# Antibody replacements at a helical surface of a bacterial DinB family protein

The starting design is an antibody Fv, with heavy (HC) and light (LC) chains, modeled against a largely helical site on a bacterial DinB family protein. All structures and binding outcomes here are computed, not measured.

Target sequence: MDLSWVVARLEVNAGIVQALCAGVDHSQAIWRPGPGRWSILEVVNHMVDEEIRDFRRRIEITLRDPGEAWPPIDPERWAVDEAYNERSLGTSVSQFLHEREASIAWLGGLRAAVWDRAHEHPRMGTIRAGDLLSSWVAHDFIHIRQINRLHREYLVEAVLPEYSSDYAGKW

Starting design: VH: EVQLQQSGPELVQPGASVKISCKTSGYSFTFYFFHWVKQSHGKSLEWIGGIFLYYGSTSYKQSFKDKATLTVDKSSSTAYMELNSLTSEDSAVYYCATLILRYWGQGTLVTVSA VL: DILLTQSPAILSVSPGERVSFSCRASQSIGMYLHWFQQRINGSPRLLIEYATFLASGIPSRFSGSGSGTDFTLTINSVESEDIADYYCQQLVSFRLTFGSGTKLEIK

Backbone model:
């Protein structure tokens, strides 16, 4: 396990999320491209709650007592029940950065951890603590891509709908 | 292992200024988030403001906006709060805190003698 | 600003008793409520983060419950070392606020 690489990547990714949200006003932040699609604001708040309720929790449990049941997660219901799209983007980005710093500090204390310890999930099978850690980094990339796509969709559909962006090439 | 060490007690005259330091150790933060909190004797905790160096912003409670100035020296991992135009109402213990208030300094007693 | 109302102001209990602390928010704050302990002459200490999660190093006799506007901190069997002031705090925005506190006394 190259924990130092993972910690460094998680740190840089937080800065990328902040940069992708820079200059986004409230109208853009809450804009949904269509039914069942999240706004930038919803994606950022999803990342906050995944940090708190998923990755940190499930890794901690799997390292400490792999036989202990994981807390349930329901990201789609959280977005609705917690009213993500009624929040402030600036506050939400700040909460994400605060939570990521806490995650990095916590991970920094895990250098003696046994990352091969595994939880046996009734539907997903064997999941190691290291698999959760890898998935945490991958989850950043998934949502960085998603925010970047939302910026493009906003440009094309809301800001300059009368103009083509095809000169930039294929998305 | 994260520790916040604050500067020592201050006894000052009305109208003076003080600058309180808060040095972090045990972890090197990329995102220097610090909050400052006032506690007058026998009273509750009162948020003064916060500084987020990476985001390039500070935030103050309205009542402290002209009283307190927050800064960070990233090279020394030290946060500062300057209190100006001190009055007896400013006599209190002042705390710094970081990582979503998980770690707190030991507090700095400021006494403004009449 | 979000007002946090703590009650009662003072709890006086015997060792081993179960005790509960109440915090009510002036508007919904979801799960974004932290609980702190402050012993005499000490700094605040995080007990419960996000309403229900026990902070690192905190004894399992402490627990948190609630969401939205009504929150409870519970000590299931009070020990003498638990003599302290207890504060709730919200983190919905950069404009943090604290409750007025509840003092725990041991008879």
């Amino acid at each position: 396990m190259d924990l130092s690489w993972v910690v460094a990547r998680l740190e840089v990714n937080a800065g990328i999320v902040q940069a992708l949200c820079a200059g986004v006003d409230h109208s853009q932040a809450i804009w949904r491209p269509g039914p069942g699609r999240w706004s930038i604001l919803e994606v950022v708040n999803h990342m906050v709650d995944e940090e708190i309720r998923d990755f940190r929790r499930r890794i901690e449990i799997t390292l400490r007592d792999p036989g202990e049941a994981w807390p349930p997660i329901d990201p789609e219901r959280w977005a609705v029940d917690e009213a993500y799209n009624e929040r402030s983007l600036g506050t939400s980005v700040s909460q994400f950065l605060h939570e990521r710093e806490a995650s990095i500090a916590w991970l920094g204390g895990l250098r003696a951890a046994v990352w091969d310890r595994a939880h046996e999930h009734p539907r997903m099978g064997t999941i190691r603590a290291g698999d959760l850690l890898s998935s945490w980094v991958a989850h950043d990339f998934i949502h960085i891509r998603q925010i970047n796509r939302l910026h493009r969709e906003y440009l094309v559909e809301a800001v300059l709908p009368e103009y083509s962006s095809d000169y930039a090439g294929k998305w | 292992e994260v520790q916040l060490q604050q500067s020592g007690p201050e006894l000052v005259q009305p109208g003076a200024s003080v600058k309180i330091s808060c040095k972090t150790s045990g972890y090197s933060f990329t995102f220097y988030f610090f909050h400052w909190v006032k506690q007058s004797h026998g009273k509750s905790l009162e948020w003064i403001g916060g500084i987020f160096l990476y985001y390039g912003s500070t935030s103050y409670k309205q009542s402290f906006k002209d009283k307190a100035t927050l800064t960070v020296d990233k090279s020394s991992s030290t946060a500062y709060m300057e209190l100006n135009s001190l009055t007896s109402e400013d006599s209190a213990v002042y705390y710094c805190a970081t990582l979503i208030l998980r770690y707190w300094g030991q507090g700095t007693l400021v006494t403004v003698s009449a | 600003d979000i007002l946090l109302t703590q009650s009662p102001a003072i709890l006086s209990v015997s060792p081993g008793e179960r005790v509960s602390f109440s915090c009510r928010a002036s508007q919904s704050i979801g799960m974004y409520l932290h609980w702190f302990q402050q012993r005499i002459n000490g700094s605040p200490r995080l007990l419960i983060e996000y309403a229900t999660f026990l902070a690192s190093g905190i004894p399992s006799r402490f627990s948190g419950s609630g969401s939205g506007t009504d929150f409870t901190l519970t000590i299931n069997s009070v020990e003498s070392e638990d003599i302290a002031d207890y504060y709730c705090q919200q983190l919905v925005s950069f404009r943090l606020t604290f409750g007025s506190g509840t003092k725990l006394e041991i008879k």

Numbering is sequential along each chain, and residues without an HC or LC label are the target's. HC Phe31, Phe33, Leu99 and Ile100 lie along the target helix that carries Leu97, His98 and Glu101. The LC covers Ile52 and its charged neighbors, hydrogen bonding to Asp49, Arg87 and Glu99. Each trial is compared with the parent sequence, the best design up to that point.

## Trial 1: HC Ile100Val + LC Phe53Tyr

This pair comes out behind in the prediction. In the parent, HC Ile100 in CDR-H3 rests against His98 and Glu99, and LC Phe53 in CDR-L2 against Ile52 and Arg57. Valine removes a carbon and tyrosine adds a hydroxyl, but the variant's placement is too uncertain to show which matters.

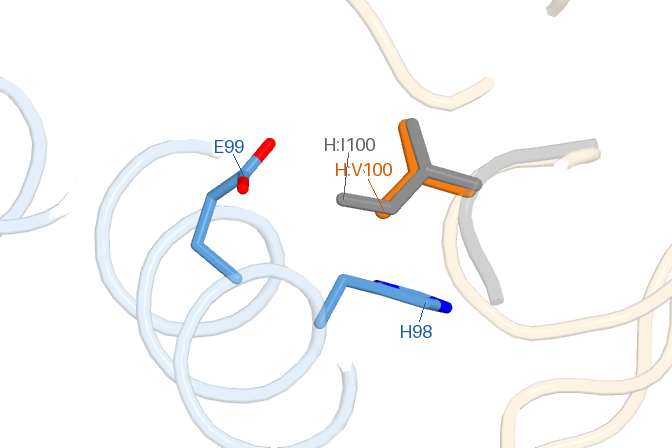
HC Ile100Val beside His98 and Glu99, with the old side chain gray, the new one orange and target residues blue. These views use one predicted model apiece and draw its polar contacts as dashes; some don't hold up in repeat predictions, and the text doesn't count them.

## Trial 2: HC Phe33Tyr + HC Tyr54Thr

The prediction puts this variant behind. The hydroxyl added in CDR-H1 may suit the contact with Leu97 and His98 poorly, while threonine in CDR-H2 lacks the ring that covers Gly15 and Gln18. No dependable model tests either idea.

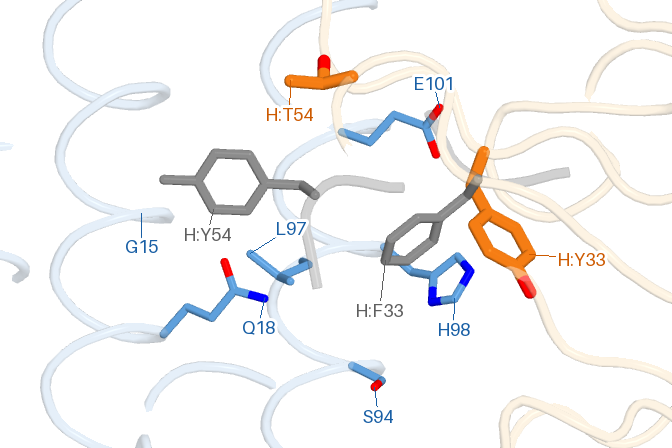
HC Phe33Tyr + HC Tyr54Thr near Gly15, Gln18, Leu97 and His98.

## Trial 3: HC Phe52Tyr + HC Tyr54Thr

These CDR-H2 replacements come out behind, with an unsettled binding position. HC Phe52 has no stable target contact to lose. That makes the repeated removal of the HC Tyr54 ring a suspect, though it is not isolated.

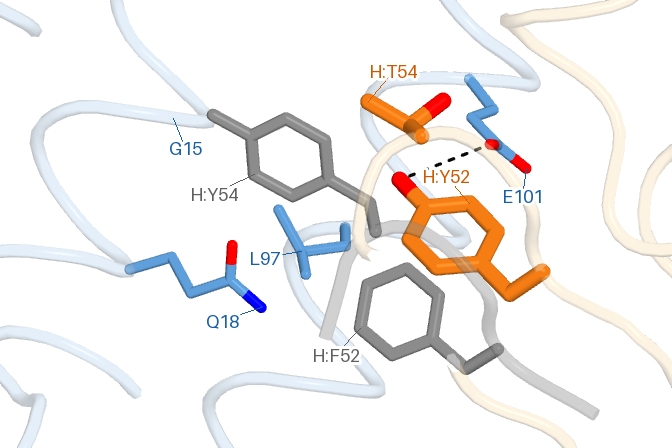
HC Phe52Tyr + HC Tyr54Thr with Gly15, Gln18, Leu97 and Glu101.

## Trial 4: HC Arg102Leu + LC Val92Phe

The variant falls behind in the prediction. Leucine removes a CDR-H3 positive charge near Arg56, which should relieve repulsion. In CDR-L3, however, a bulky ring replaces a valine that just grazes Thr91 and Gln95. Crowding is possible, but the new contacts cannot be trusted.

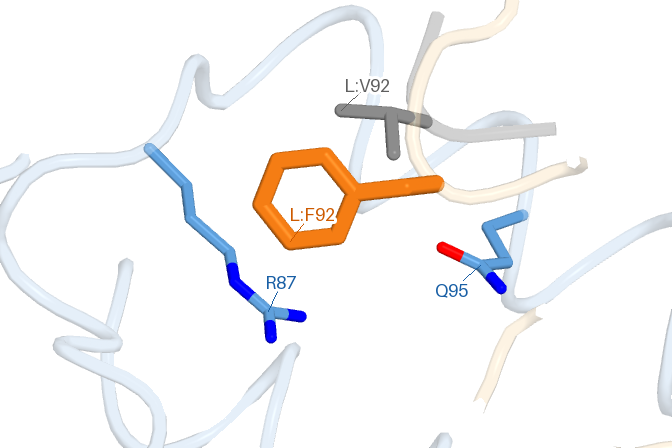
LC Val92Phe near Arg87 and Gln95.

## Trial 5: HC Phe29Tyr + LC Tyr50Arg

Here too the prediction favors the parent sequence. HC Phe29 in CDR-H1 only brushes Glu101, whereas LC Tyr50 in CDR-L2 covers Ile52 and hydrogen bonds to Glu99. Arginine could pair with Glu99, but it sacrifices the ring and adds charge near the target's arginines. No reliable arrangement emerges.

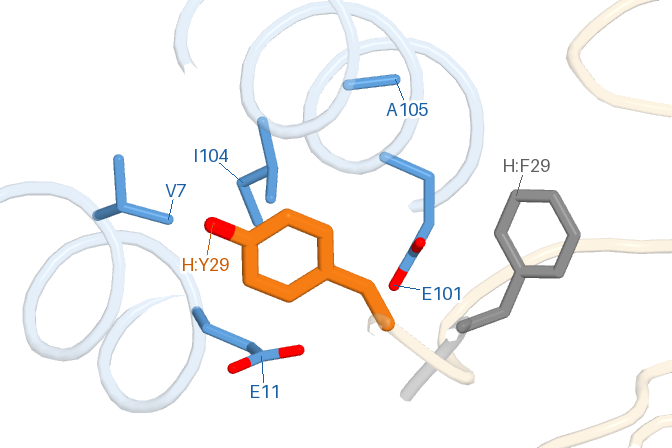
HC Phe29Tyr, overlaid on the parent's pose, near Val7, Glu101 and Ile104.

## Trial 6: HC Phe33Leu + HC Tyr54Ile

This combination comes out behind and cannot be placed with confidence. Aliphatic side chains replace the rings against Leu97 and His98 and against Gly15 and Gln18, suggesting that hydrophobicity alone is insufficient at one site or both.

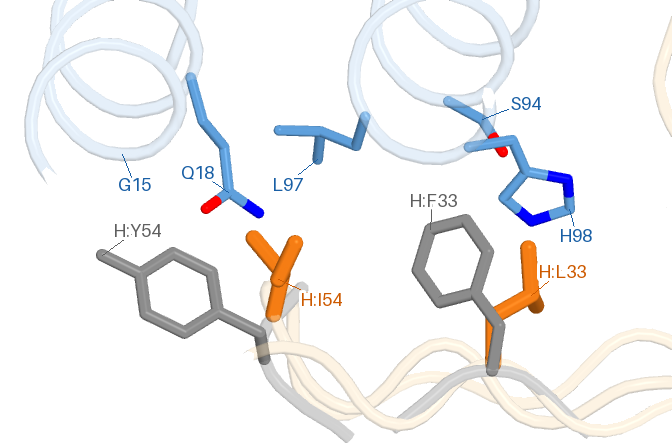
HC Phe33Leu + HC Tyr54Ile, overlaid on the parent's pose, with Gly15, Gln18, Leu97 and His98.

## Trial 7: LC Gly30Asn + LC Ser93Gly

The pair comes out far ahead in the prediction and becomes the parent sequence. In CDR-L1, asparagine rests against Glu82, which glycine hardly reaches. In CDR-L3, serine's marginal contact with Thr91 gives way to backbone hydrogen bonds from LC Gly93 to Gln95 and His98. Losing the side chain may let the loop approach the helix more closely.

The wider interface shifts too. HC Phe31 gains Arg100 and Ile104, and the HC Phe33 backbone bonds to Glu101. HC Tyr27 leaves Ile104, HC Tyr54 leaves Gln18 and LC Phe94 leaves Ser94. The credit belongs to the pair.

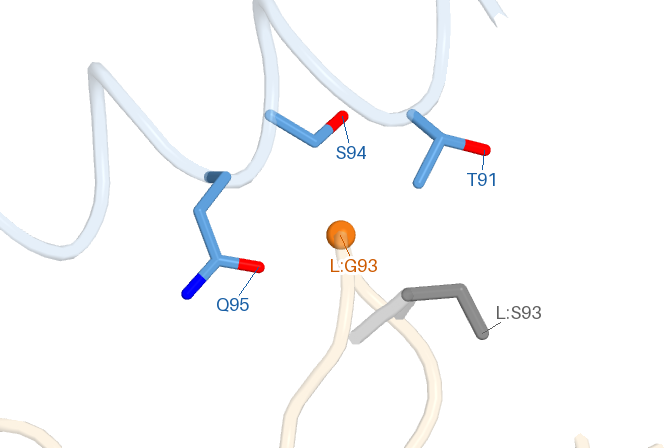
LC Ser93Gly near Thr91, Ser94 and Gln95, with the old binder overlaid on the new pose.

## Trial 8: HC Phe31Pro + LC Gly93Ser

This variant lands far behind, without a dependable predicted complex. Proline removes a CDR-H1 ring that touches Glu11, Ala14, Leu97, Arg100, Glu101 and Ile104, and it constrains the backbone. Restoring serine may also disturb the CDR-L3 bonds to Gln95 and His98.

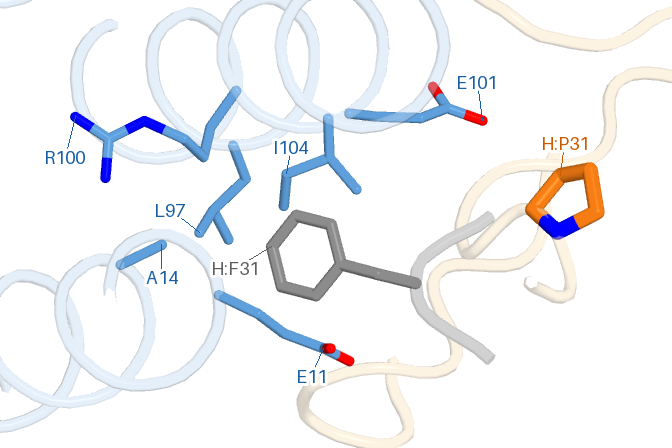
HC Phe31Pro, overlaid on the parent's pose, among Glu11, Ala14, Leu97, Arg100, Glu101 and Ile104.

## Trial 9: HC Tyr32His + LC Tyr32Thr

The prediction places these CDR1 replacements far behind. HC His32 keeps the contact with Glu101. LC Tyr32 covers Val48 and Ile52 and hydrogen bonds to Asp49 and Arg87, whereas the short threonine only skims Ile52, making it the likelier cause. LC Met31 also loses Arg53, and HC Ile100 loses Glu99.

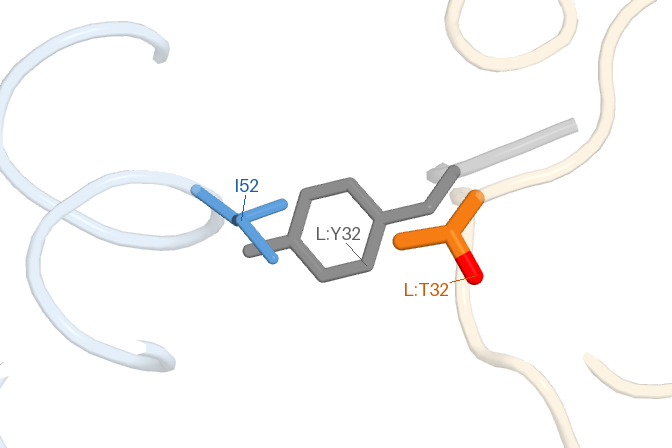
LC Tyr32Thr beside Ile52, with the old binder overlaid on the new pose.

## Trial 10: HC Leu99Ile + LC Phe53Asp

Together these come out far ahead in the prediction, and both pass into the parent sequence. In CDR-H3, isoleucine keeps leucine's contacts with Glu101 and Ala105, adds a backbone hydrogen bond to Glu101 and picks up Ala102, which HC Ile100 gives up. In CDR-L2, aspartate forms a salt bridge with Arg57, where phenylalanine merely leans against it. Closer fit and charge pairing may both contribute.

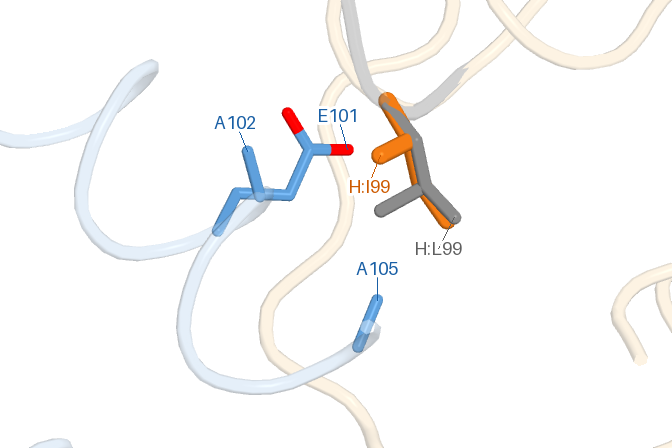
HC Leu99Ile against Glu101, Ala102 and Ala105.

## Trial 11: HC Phe33Val + LC Asp53Glu

The variant comes out far behind. Glutamate preserves the Arg57 salt bridge, and valine retains His98 and the backbone bond to Glu101, but no longer reaches Leu97. HC Phe52 now touches Leu97 instead. The missing ring is the more apparent cost, although the longer acid could also matter.

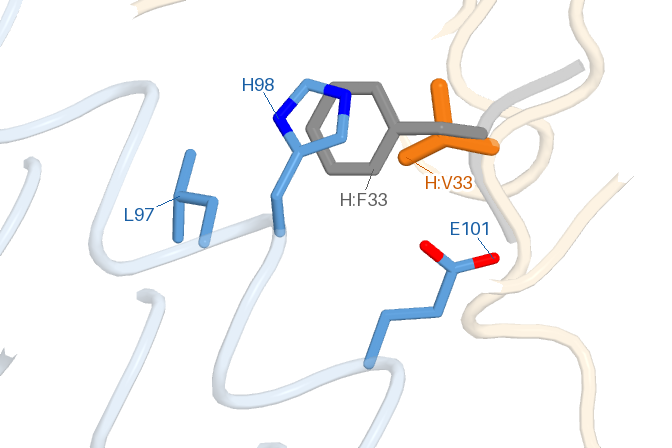
HC Phe33Val with Leu97, His98 and Glu101.

## Trial 12: HC Gly26Asp + HC Phe33Lys

These CDR-H1 replacements fall far behind in the prediction, leaving the binding position uncertain. HC Gly26 makes no lasting target contact, though aspartate could restrict the loop. Lysine puts a flexible, charged chain where a ring covers Leu97 and His98, plausibly a poor exchange despite nearby Glu101.

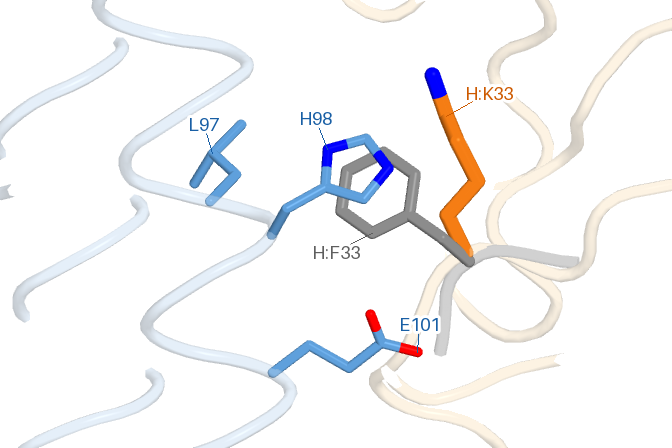
HC Phe33Lys, overlaid on the parent's pose, near Leu97, His98 and Glu101.

## Trial 13: HC Phe29Tyr + LC Asn30Tyr

The prediction is about level, so the parent sequence stays. HC Tyr29 keeps Val7 and Ile104 and takes over Gly108 from HC Tyr27. LC Tyr30 trades asparagine's hydrogen bond to Arg87 for packing against Glu82 and Arg87. Elsewhere, HC Tyr32 gains contact with Glu101 while HC Thr98 loses its bond there. Gains and losses appear to balance. HC Tyr29 is tolerated here, which hints that LC Tyr50Arg drives the result of trial 5, albeit in a different parent.

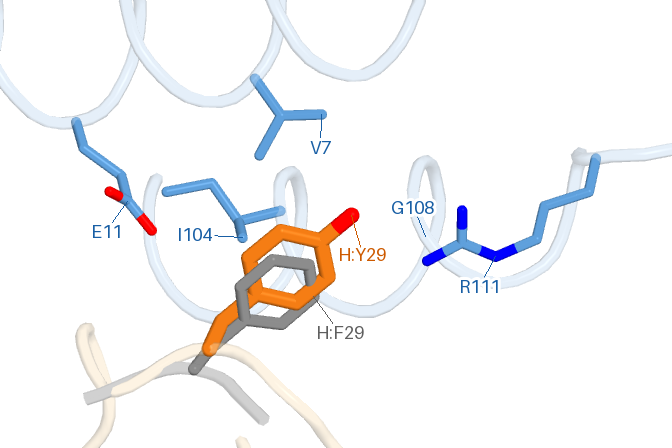
HC Phe29Tyr near Val7, Ile104 and Gly108.

## Trial 14: LC Tyr50Thr + LC Asp53Asn

This CDR-L2 pair comes out far behind, with no trustworthy modeled contacts. Threonine is probably too short to match tyrosine, which covers Ile52 and hydrogen bonds to Arg56 and Glu99. Neutral asparagine cannot form a salt bridge with Arg57.

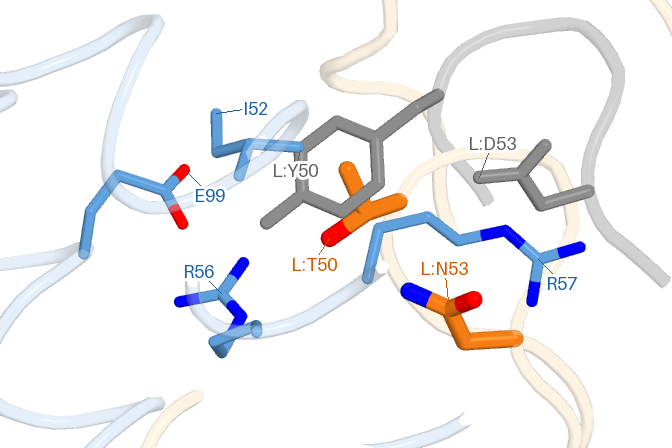
LC Tyr50Thr + LC Asp53Asn with Ile52, Arg56, Arg57 and Glu99.

## Trial 15: HC Phe31Arg + HC Phe33Leu

The prediction leaves this variant far behind. Arginine forms a salt bridge with Glu11 but abandons the rest of the HC Phe31 patch, and leucine holds only His98. HC Thr98 and Ile99 also lose their bonds to Glu101. The new charge pair and added contacts from HC Phe52 and Tyr55 apparently cannot make up for the CDR-H1 rings.

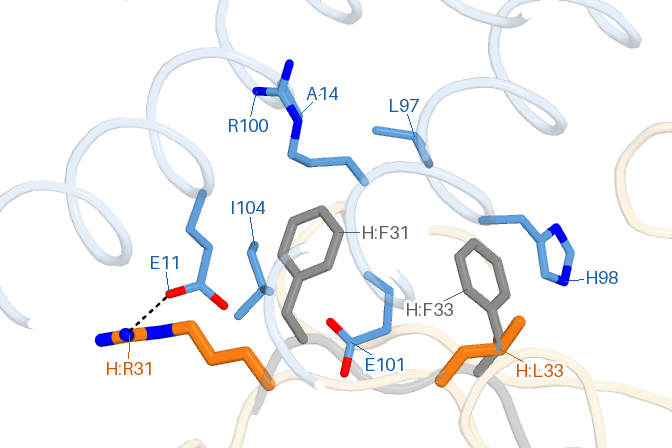
HC Phe31Arg + HC Phe33Leu with Glu11, Leu97, His98, Glu101 and Ile104.

## Trial 16: HC Tyr54Asp + LC Phe94Tyr

These replacements come out far behind in the prediction. In CDR-L3, tyrosine keeps His98 and adds Ser94. In CDR-H2, aspartate brings a negative charge close to Glu11, which the parent's tyrosine touches only lightly. Repulsion may explain why HC Phe31 loses Ala14 and HC Phe33 loses packing against Leu97 and Glu101. Charge is unlikely to be the whole story, since variants with neutral threonine or isoleucine here also fall behind.

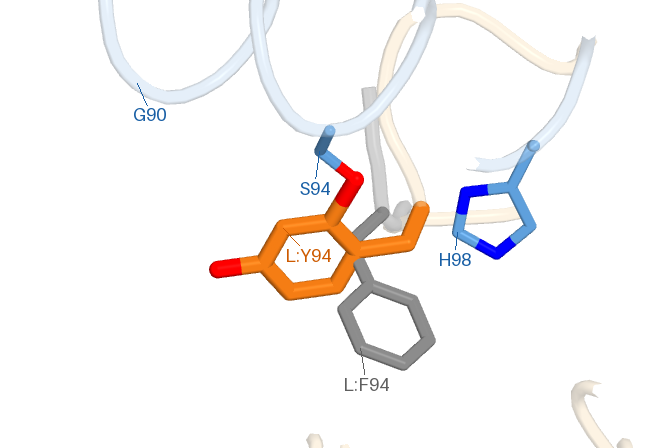
LC Phe94Tyr near Gly90, Ser94 and His98.

## The resulting design

The best design is that of trial 10, carrying HC Leu99Ile + LC Gly30Asn + LC Phe53Asp + LC Ser93Gly. It comes out far ahead of the start in the prediction, with a confidently modeled interface.

Final design: VH: EVQLQQSGPELVQPGASVKISCKTSGYSFTFYFFHWVKQSHGKSLEWIGGIFLYYGSTSYKQSFKDKATLTVDKSSSTAYMELNSLTSEDSAVYYCATIILRYWGQGTLVTVSA VL: DILLTQSPAILSVSPGERVSFSCRASQSINMYLHWFQQRINGSPRLLIEYATDLASGIPSRFSGSGSGTDFTLTINSVESEDIADYYCQQLVGFRLTFGSGTKLEIK

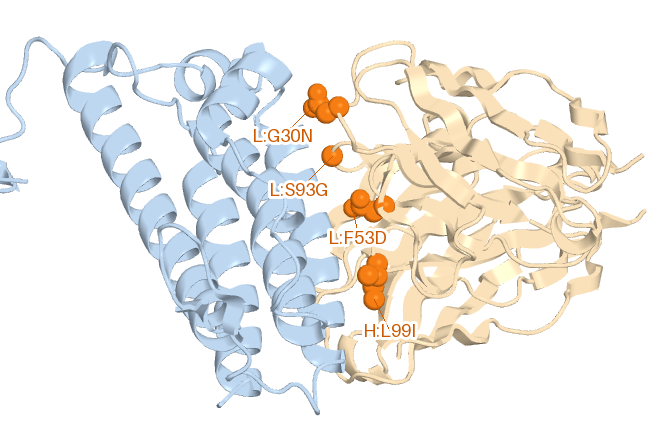
The final complex, with the target pale blue, the binder pale orange and the side chains changed from the start as orange spheres.

## What this target wants from a binder

The predictions favor close coverage of the helix from Gln95 to Ala105. Phenylalanines at HC 31 and 33 cover the surface around Leu97, and isoleucines at HC 99 and 100 lie along His98 to Ala105. Backbone hydrogen bonds anchor this helix: HC 33 and 99 bond to Glu101, and a glycine at LC 93 bonds to Gln95 and His98.

Around Ile52, they favor tyrosines at LC 32 and 50, whose rings pack while their hydroxyls reach charged neighbors, and an aspartate at LC 53 facing Arg57. Tyrosine appears tolerated at HC 29 and LC 30.

They disfavor smaller or charged substitutes for the rings at HC 31, 33 and 54 and LC 32 and 50, including an acid near Glu11. Tyrosine at HC 33 is not favored either. Because every trial pairs its replacements, these preferences for individual positions remain inferences.